The target is competence protein ComEA from Pseudidiomarina.

Target sequence: MLRKTLIFASMLSPLVLLQPATAEPMPLWEPGMQQVVQVNLNTASAEQLAMNLTGVGLKRAEAIIDLRTKLGSFSDLNQLLQIKGIGPRVLELNKERITF

Starting minibinder sequence: SEEEDEEEERIYGDITPEDFVFFARIFARLNGVDLSGLIEEQRRLAERLKKSRRGRRAFNRQFELLKLAIRSGYPNAEAVLEQLRERMLRALQ

In silico complex, binder last:
Amino acid sequence: MLRKTLIFASMLSPLVLLQPATAEPMPLWEPGMQQVVQVNLNTASAEQLAMNLTGVGLKRAEAIIDLRTKLGSFSDLNQLLQIKGIGPRVLELNKERITF
Amino acid sequence: SEEEDEEEERIYGDITPEDFVFFARIFARLNGVDLSGLIEEQRRLAERLKKSRRGRRAFNRQFELLKLAIRSGYPNAEAVLEQLRERMLRALQ
Repeated sequence: MLRKTLIFASMLSPLVLLQPATAEPMPLWEPGMQQVVQVNLNTASAEQLAMNLTGVGLKRAEAIIDLRTKLGSFSDLNQLLQIKGIGPRVLELNKERITF
Repeated sequence: SEEEDEEEERIYGDITPEDFVFFARIFARLNGVDLSGLIEEQRRLAERLKKSRRGRRAFNRQFELLKLAIRSGYPNAEAVLEQLRERMLRALQ
């Protein structure tokens, strides 16, 4: 119990817990609160892809997974251009977040 | 400007109200609360927002704020979702 509590607590911001519901809260976003999260195209779930890649919803995340299966694995970002709705701008925005 | 609008569409054009609802339900589940009525209202608001250029931009901002709240571990899903609902309503005015 204590070990699970510590892990769960490390995922929560204590400052958010103190915010009253009706007052102007701390911004949902602050510089430095959101860390750049890298996502591995070859291991990530659709939910991880959609959560962490800008401009990628669940439908496109599922398409990424389907393409991964057809290819065996990804080796090059430009392979994503085969997916409708993923263009060069989406790749450029996300290239620093993507690993293989 | 037209350039900014085109860039917005290139990035967010495939994001849907259903994507918002999916993450809102995850957020409620992580907080152990049933917010299904509020989430369905937000689906309808998102559908209305996406009918105009200004509304689509507002929806995209609310979607990114929702993801940020989840990733940052904000503990009160009801408060966050209510704030996002109010932002959507203001954007429809």

All structures and effects described here come from computation, and none has been measured in an experiment.

The first mutant carries R10E in the binder's first helix, and predicted affinity rises. The old arginine lies against the target's R89, pairing two positive charges. Glutamate keeps that contact and adds a hydrogen bond to the R89 backbone. Relief of repulsion may help, but the pose also shifts, so the gain may not be purely local. This mutant becomes the current lead.

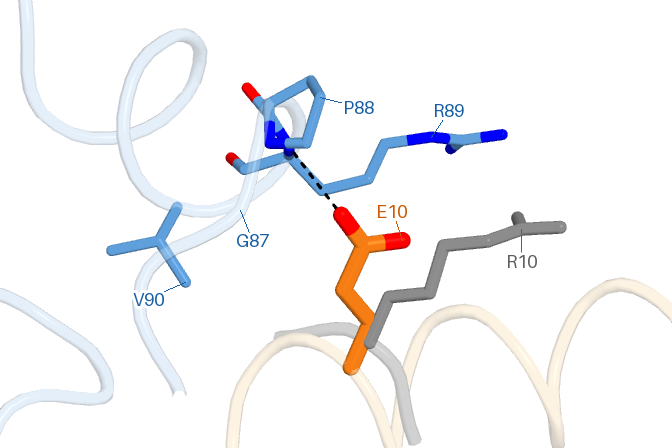
R10E beside target residues G87, P88, R89 and V90, with the old side chain in gray, the new one in orange and the target's residues in blue. Each close-up shows one of several predicted models, with close polar atoms joined by dashes; some don't hold up in repeat predictions, and the text doesn't count them.

With F23Y in helix 2, predicted affinity falls. Both rings rest on the target's A50 and M51, and tyrosine adds a hydrogen bond to the M51 backbone. Elsewhere, the binder's I11 gains a backbone hydrogen bond to target R60, while its I15 loses touch with target G55 and V56. Accommodating the hydroxyl may cost more in packing than the new bonds return, and F23 stays.

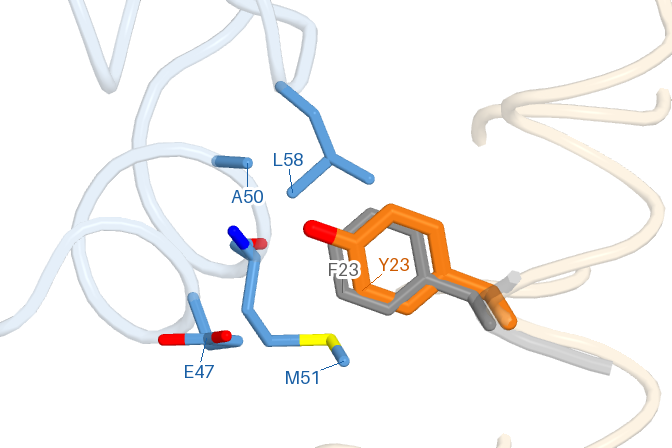
F23Y with target residues E47, A50, M51 and L58.

Pairing K67I in helix 4 with Y74L in the following loop makes predicted affinity fall sharply. In the current lead, K67 lies along the target's M51 and hydrogen bonds to the backbone of its A50 and L53, while Y74 meets target L28. The mutant cannot be placed reliably on the target. Isoleucine cannot supply lysine's bonds, but either swap could contribute to the loss.

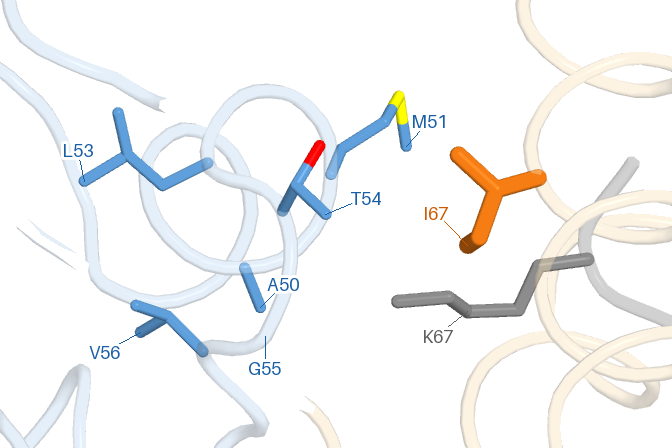
K67I among target residues A50, M51 and L53 to V56.

K67F on its own also brings a steep fall in predicted affinity, again without a dependable binding pose. Since the binder's Y74 is intact, replacing the lysine is enough to do the damage. An aromatic ring is bulkier and has no donor for the target's backbone carbonyls, which probably makes it a poor match for this site.

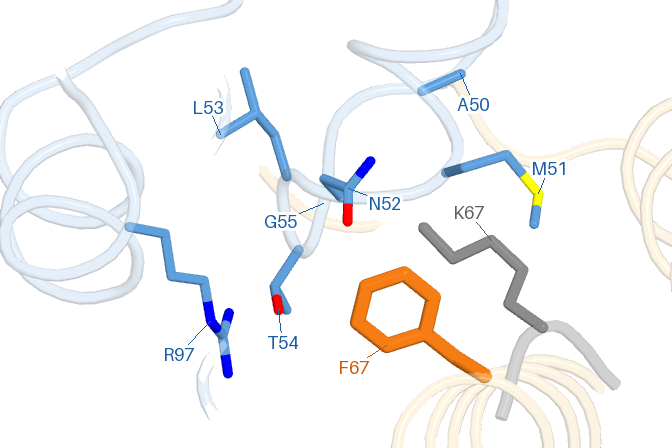
K67F near the target's A50 to G55 stretch and R97.

Predicted affinity falls with K67R too, though less severely. Arginine preserves the charge and the contact with target M51, but it bonds to the M51 backbone in place of the A50 and L53 backbone, and the pose moves. Positive charge alone seems insufficient: lysine's compact tip may fit between these carbonyls better than a broad guanidinium group. The current lead still carries only R10E.

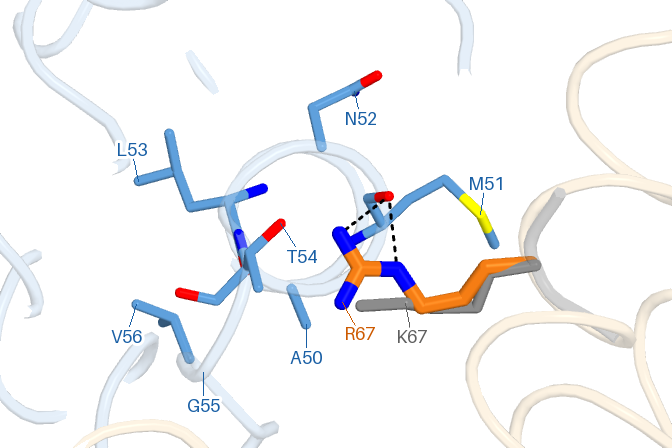
K67R alongside target residues A50 to V56.

The next mutant combines F22H and I26E in helix 2, and predicted affinity rises. Histidine retains phenylalanine's contacts with the target's E47 and L58 and adds a hydrogen bond to E47, a sensible exchange beside a carboxylate. Binder position 26 goes from having no lasting contact to placing a negative charge near that same E47, which looks unfavorable. Farther away, binder R61 gains a salt bridge to target E24, and the target's W29 picks up a backbone hydrogen bond from binder L65 and a contact with binder L84. The credit cannot be divided, and both swaps enter the current lead.

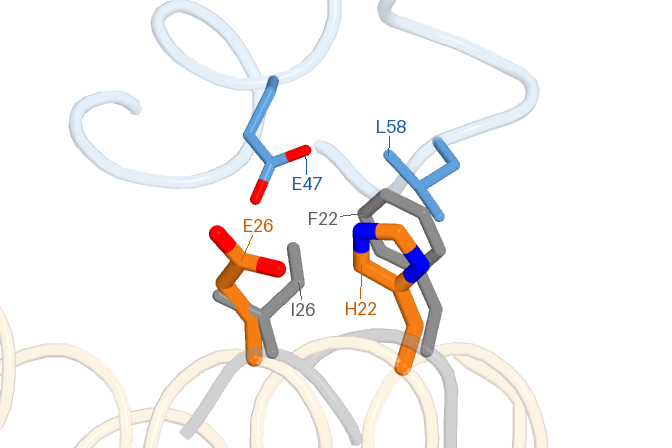
F22H and I26E with the target's E47 and L58.

R90L, in helix 5, leaves predicted affinity essentially unchanged. The arginine only grazes the target's A23 and P25, and leucine makes no persistent contact, so there appears to be little to gain or lose here. The swap is not kept.

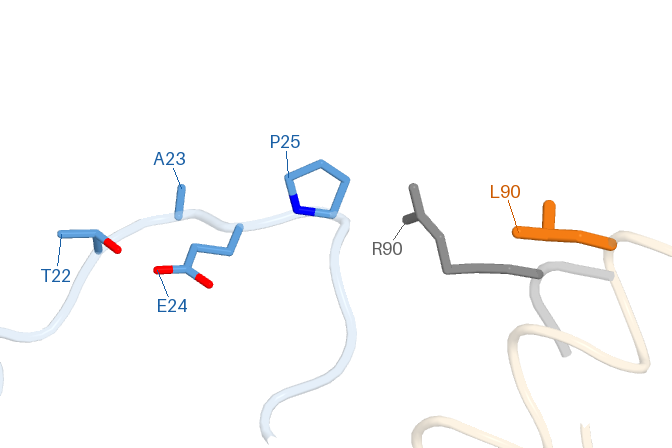
R90L near target residues T22, A23, E24 and P25.

When E7W and Y12A are made together in helix 1, predicted affinity falls. Where glutamate meets only the target's R89, tryptophan spreads over its T54, G55, R89 and L93. Alanine, however, gives up the tyrosine's hold on T54 and G55. The binder's E10 also loses its hydrogen bond and packing with R89, its I11 leaves L93, and its R71 comes near the like charge of target R97. The large ring may displace useful neighbors, though its effect cannot be separated from the loss of the tyrosine.

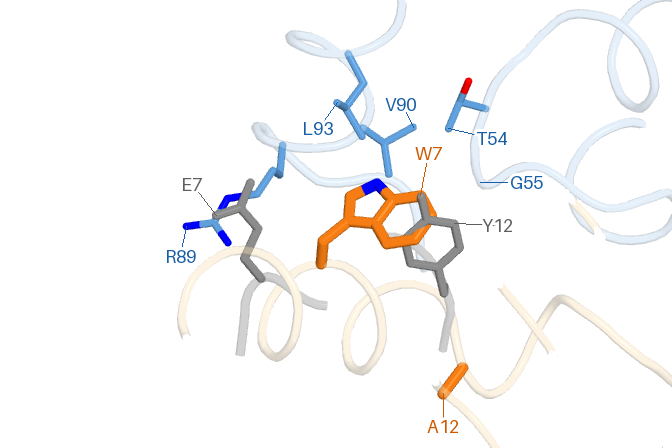
E7W and Y12A with target residues T54, G55, R89, V90 and L93.

Predicted affinity holds level after L30R in helix 2. Neither leucine nor arginine engages the target consistently, which suggests that the position lies outside the interface. The current lead keeps its leucine.

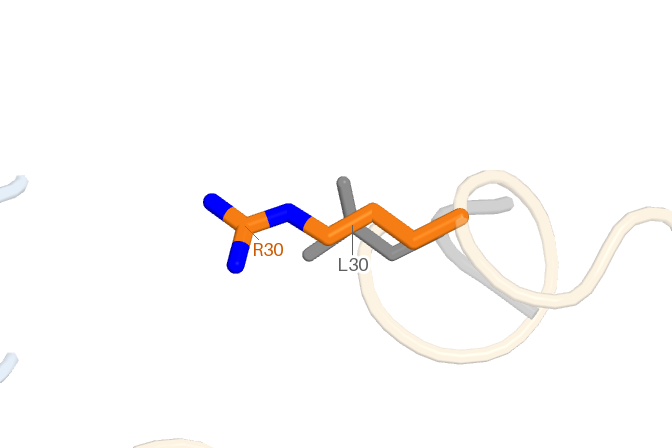
L30R, with no target residue close enough to be drawn.

A fall in predicted affinity follows D19F, also in helix 2. Aspartate hydrogen bonds to the backbone of target L58, whereas phenylalanine lies across the target's A50, G57 and L58. The binder's D14 gains a bond to the G57 backbone and contacts with target G57 and K59, but loses its salt bridge to target R60. Binder I15 and H22 come away from target V56 and L58, respectively. The ring's added packing apparently does not pay for this rearrangement.

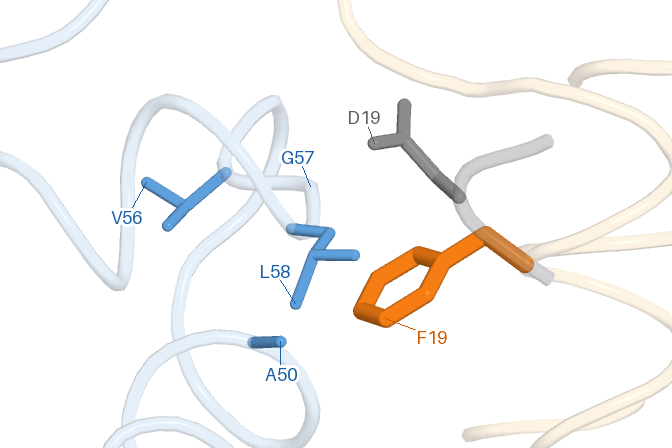
D19F against target residues A50, V56, G57 and L58.

K67I returns, this time with V80W in helix 5, and predicted affinity falls. Isoleucine still touches target M51 but lacks the bonds to the A50 and L53 backbone. In a shifted pose, tryptophan meets target M26 where valine meets W29, and the links from binder R61 to target E24 and from binder L65 to W29 disappear. The result fits a need for lysine at binder position 67, although V80W may share the blame.

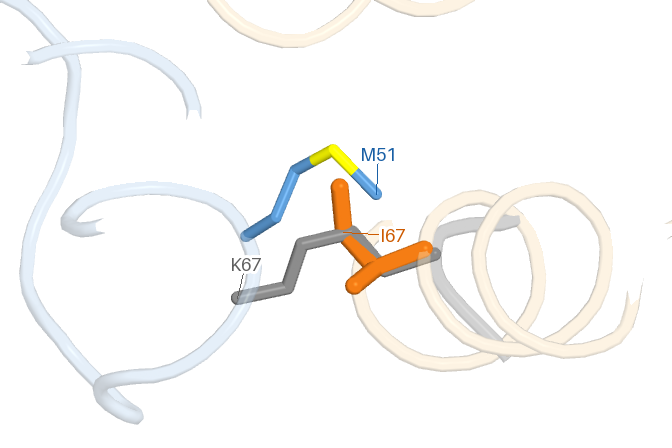
K67I beside target M51, with the old binder laid onto the new pose.

The helix 1 swap I11Y lowers predicted affinity. Isoleucine sits against target L93 and uses its own backbone to hydrogen bond with target R60. Tyrosine does neither and leans on target R89, while binder E10 loses its hydrogen bond and packing there and binder Y12 loses target T54. Some contacts form elsewhere, but the smaller aliphatic side chain seems to seat this helix better.

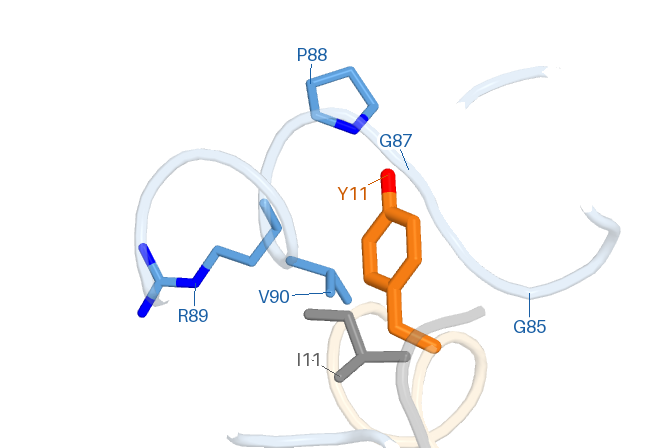
I11Y near target G85 and G87 to V90, with the old binder laid onto the new pose.

For the mutant with E10D and E64R, predicted affinity falls a long way. In the current lead, E10 touches target R89, bonds to its backbone and forms a salt bridge with it. The shorter aspartate keeps none of this and merely brushes target R60. In helix 4, E64 has only glancing contact with target T54 and G55, and arginine has none that persists. The salt bridge from binder R61 to target E24 also goes. Lost reach at position 10 and the charge reversal at 64 are both possible causes.

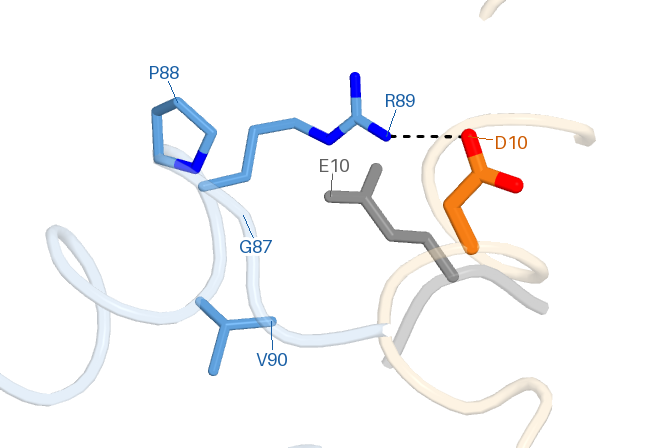
E10D with target residues G87, P88, R89 and V90.

E26D together with V80F makes no appreciable difference to predicted affinity. Aspartate leaves a negative charge near target E47, just as glutamate does. Phenylalanine at 80 trades target W29 for L28, which the binder's Q83 and R87 also reach, while its Y74 moves from L28 to target M26. The binder's R61 salt bridge and L65 backbone bond are lost. Gains and losses seem to cancel, and neither swap is retained.

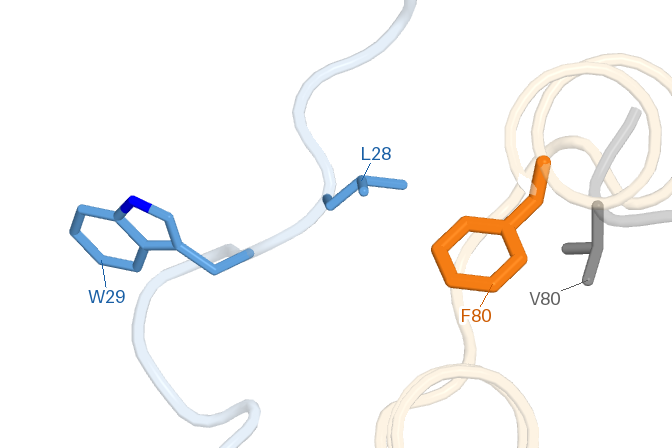
V80F beside the target's L28 and W29.

Trimming helix 4 with L68A leaves predicted affinity about where it is. Leucine contacts the target's W29 and Q34, whereas alanine meets its P31, as binder L65 now does too. This stretch of the target appears able to settle against a smaller side chain. The current lead retains L68.

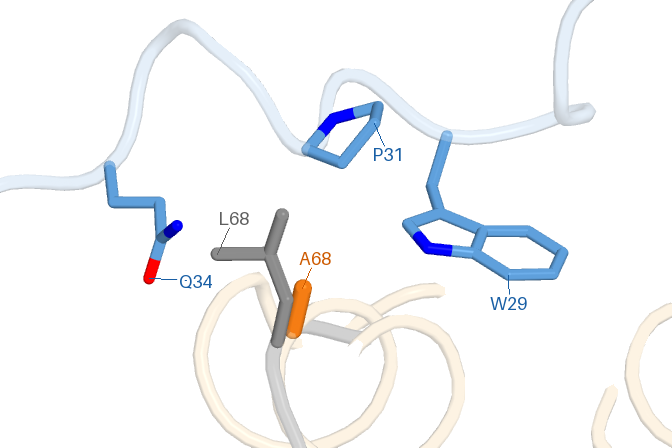
L68A with target residues W29, P31 and Q34.

E10R restores the starting residue, and predicted affinity is about the same. Glutamate's bonds to target R89 give way to faint contacts with the target's G85, R89 and V90, and binder R61 loses its salt bridge. However, binder E7 now forms a salt bridge with R89, which may compensate. The earlier benefit of R10E therefore seems to depend on the surrounding design. E10 stays in the current lead.

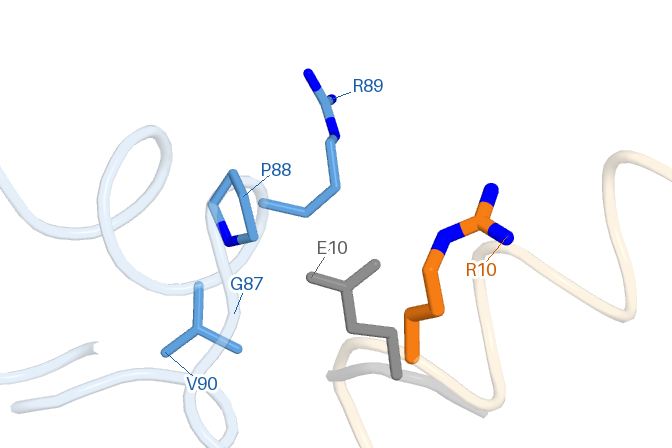
E10R next to target residues G87, P88, R89 and V90.

With D19I, predicted affinity rises. Isoleucine exchanges the hydrogen bond to the target's L58 backbone for close contact with its G57 and L58. The losses match those of D19F, including the salt bridge from binder D14 to target R60, but here D14 gains hydrogen bonds to the backbone of both target G57 and K59. A compact, branched side chain may cover this surface while letting D14 settle more fully than a ring allows. The swap joins the current lead.

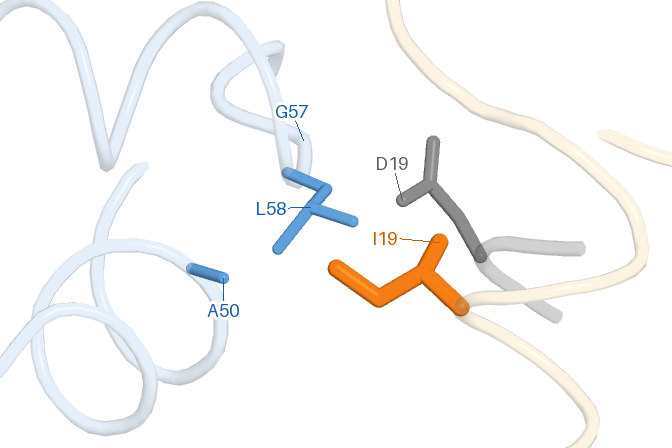
D19I against target residues A50, G57 and L58.

D14N, in the loop between helices 1 and 2, sends predicted affinity down steeply. Aspartate nestles against the target's G57, K59 and R60 and hydrogen bonds to the backbone of each. Asparagine, though nearly the same size, keeps only a contact with R60. These residues lie at the start of a target helix, where exposed backbone NH groups favor a negative charge, so the carboxylate probably acts as a cap that a neutral amide cannot match.

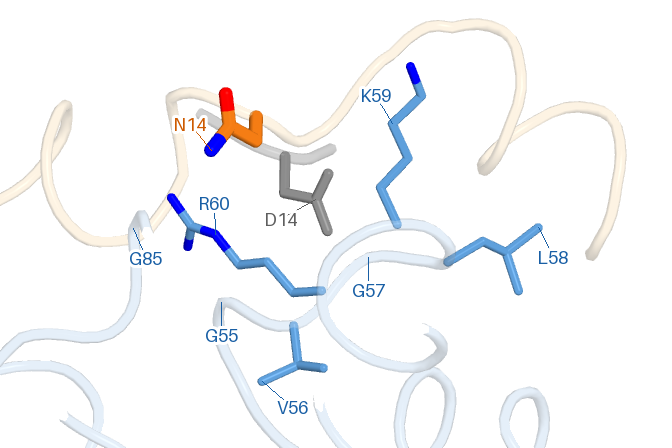
D14N with the target's G55 to R60 stretch and G85.

Predicted affinity falls when A69L enlarges a side chain in helix 4. Alanine lies against target W29, but leucine meets target M26 instead, and binder L65 loses its packing with W29 as well. The small residue likely leaves the room that the tryptophan ring needs, and A69 stays.

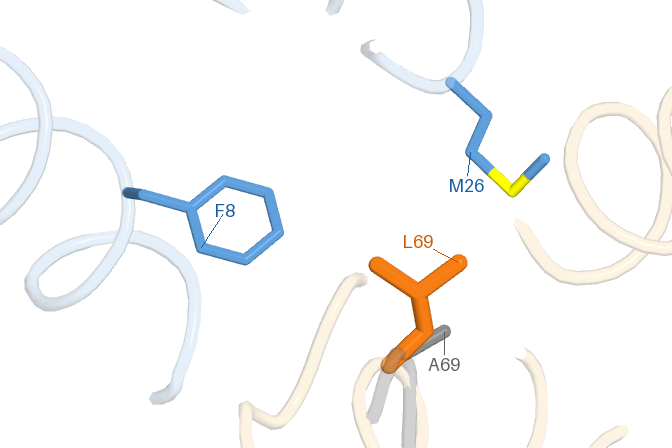
A69L near target F8 and M26, with the old binder laid onto the new pose.

The best design overall carries R10E, D19I, F22H and I26E. Its predicted affinity is far above that of the starting binder, and its interface is modelled with confidence.

Final sequence: SEEEDEEEEEIYGDITPEIFVHFAREFARLNGVDLSGLIEEQRRLAERLKKSRRGRRAFNRQFELLKLAIRSGYPNAEAVLEQLRERMLRALQ

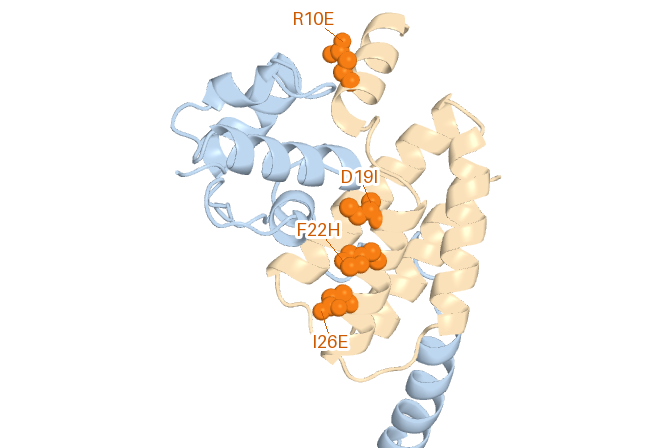
The final complex, with the target in pale blue, the binder in pale orange and the side chains that differ from the start as orange spheres.

Against this target, the predictions most clearly favor a binder that satisfies exposed backbone. They call for aspartate at binder position 14, facing the target's G57, K59 and R60, and lysine at position 67, reaching its A50 and L53. Even asparagine and arginine, their close relatives, lower predicted affinity.

Around these anchors, the models prefer nonpolar side chains of the right size: isoleucine at binder position 19 over target G57 and L58, isoleucine at 11 by target R89 and L93, and phenylalanine at 23 on target A50 and M51. Alanine at 69 suits the target's W29, which the binder's L65, L68, V80 and L84 also surround. An acid within reach of target R89 appears useful, whether from binder position 7 or 10, and in the final model E7 supplies the salt bridge. Binder H22 and E26 are supported only as a pair, and the final contacts do not explain their benefit.

The predictions argue against aromatic rings at binder positions 11, 19 and 67, an added hydroxyl at 23 and extra bulk at 69, while the swaps tried at 30, 68 and 90 make little difference. They favor judging each swap by its effect on its neighbors too, since a side chain can gain contacts while predicted affinity falls.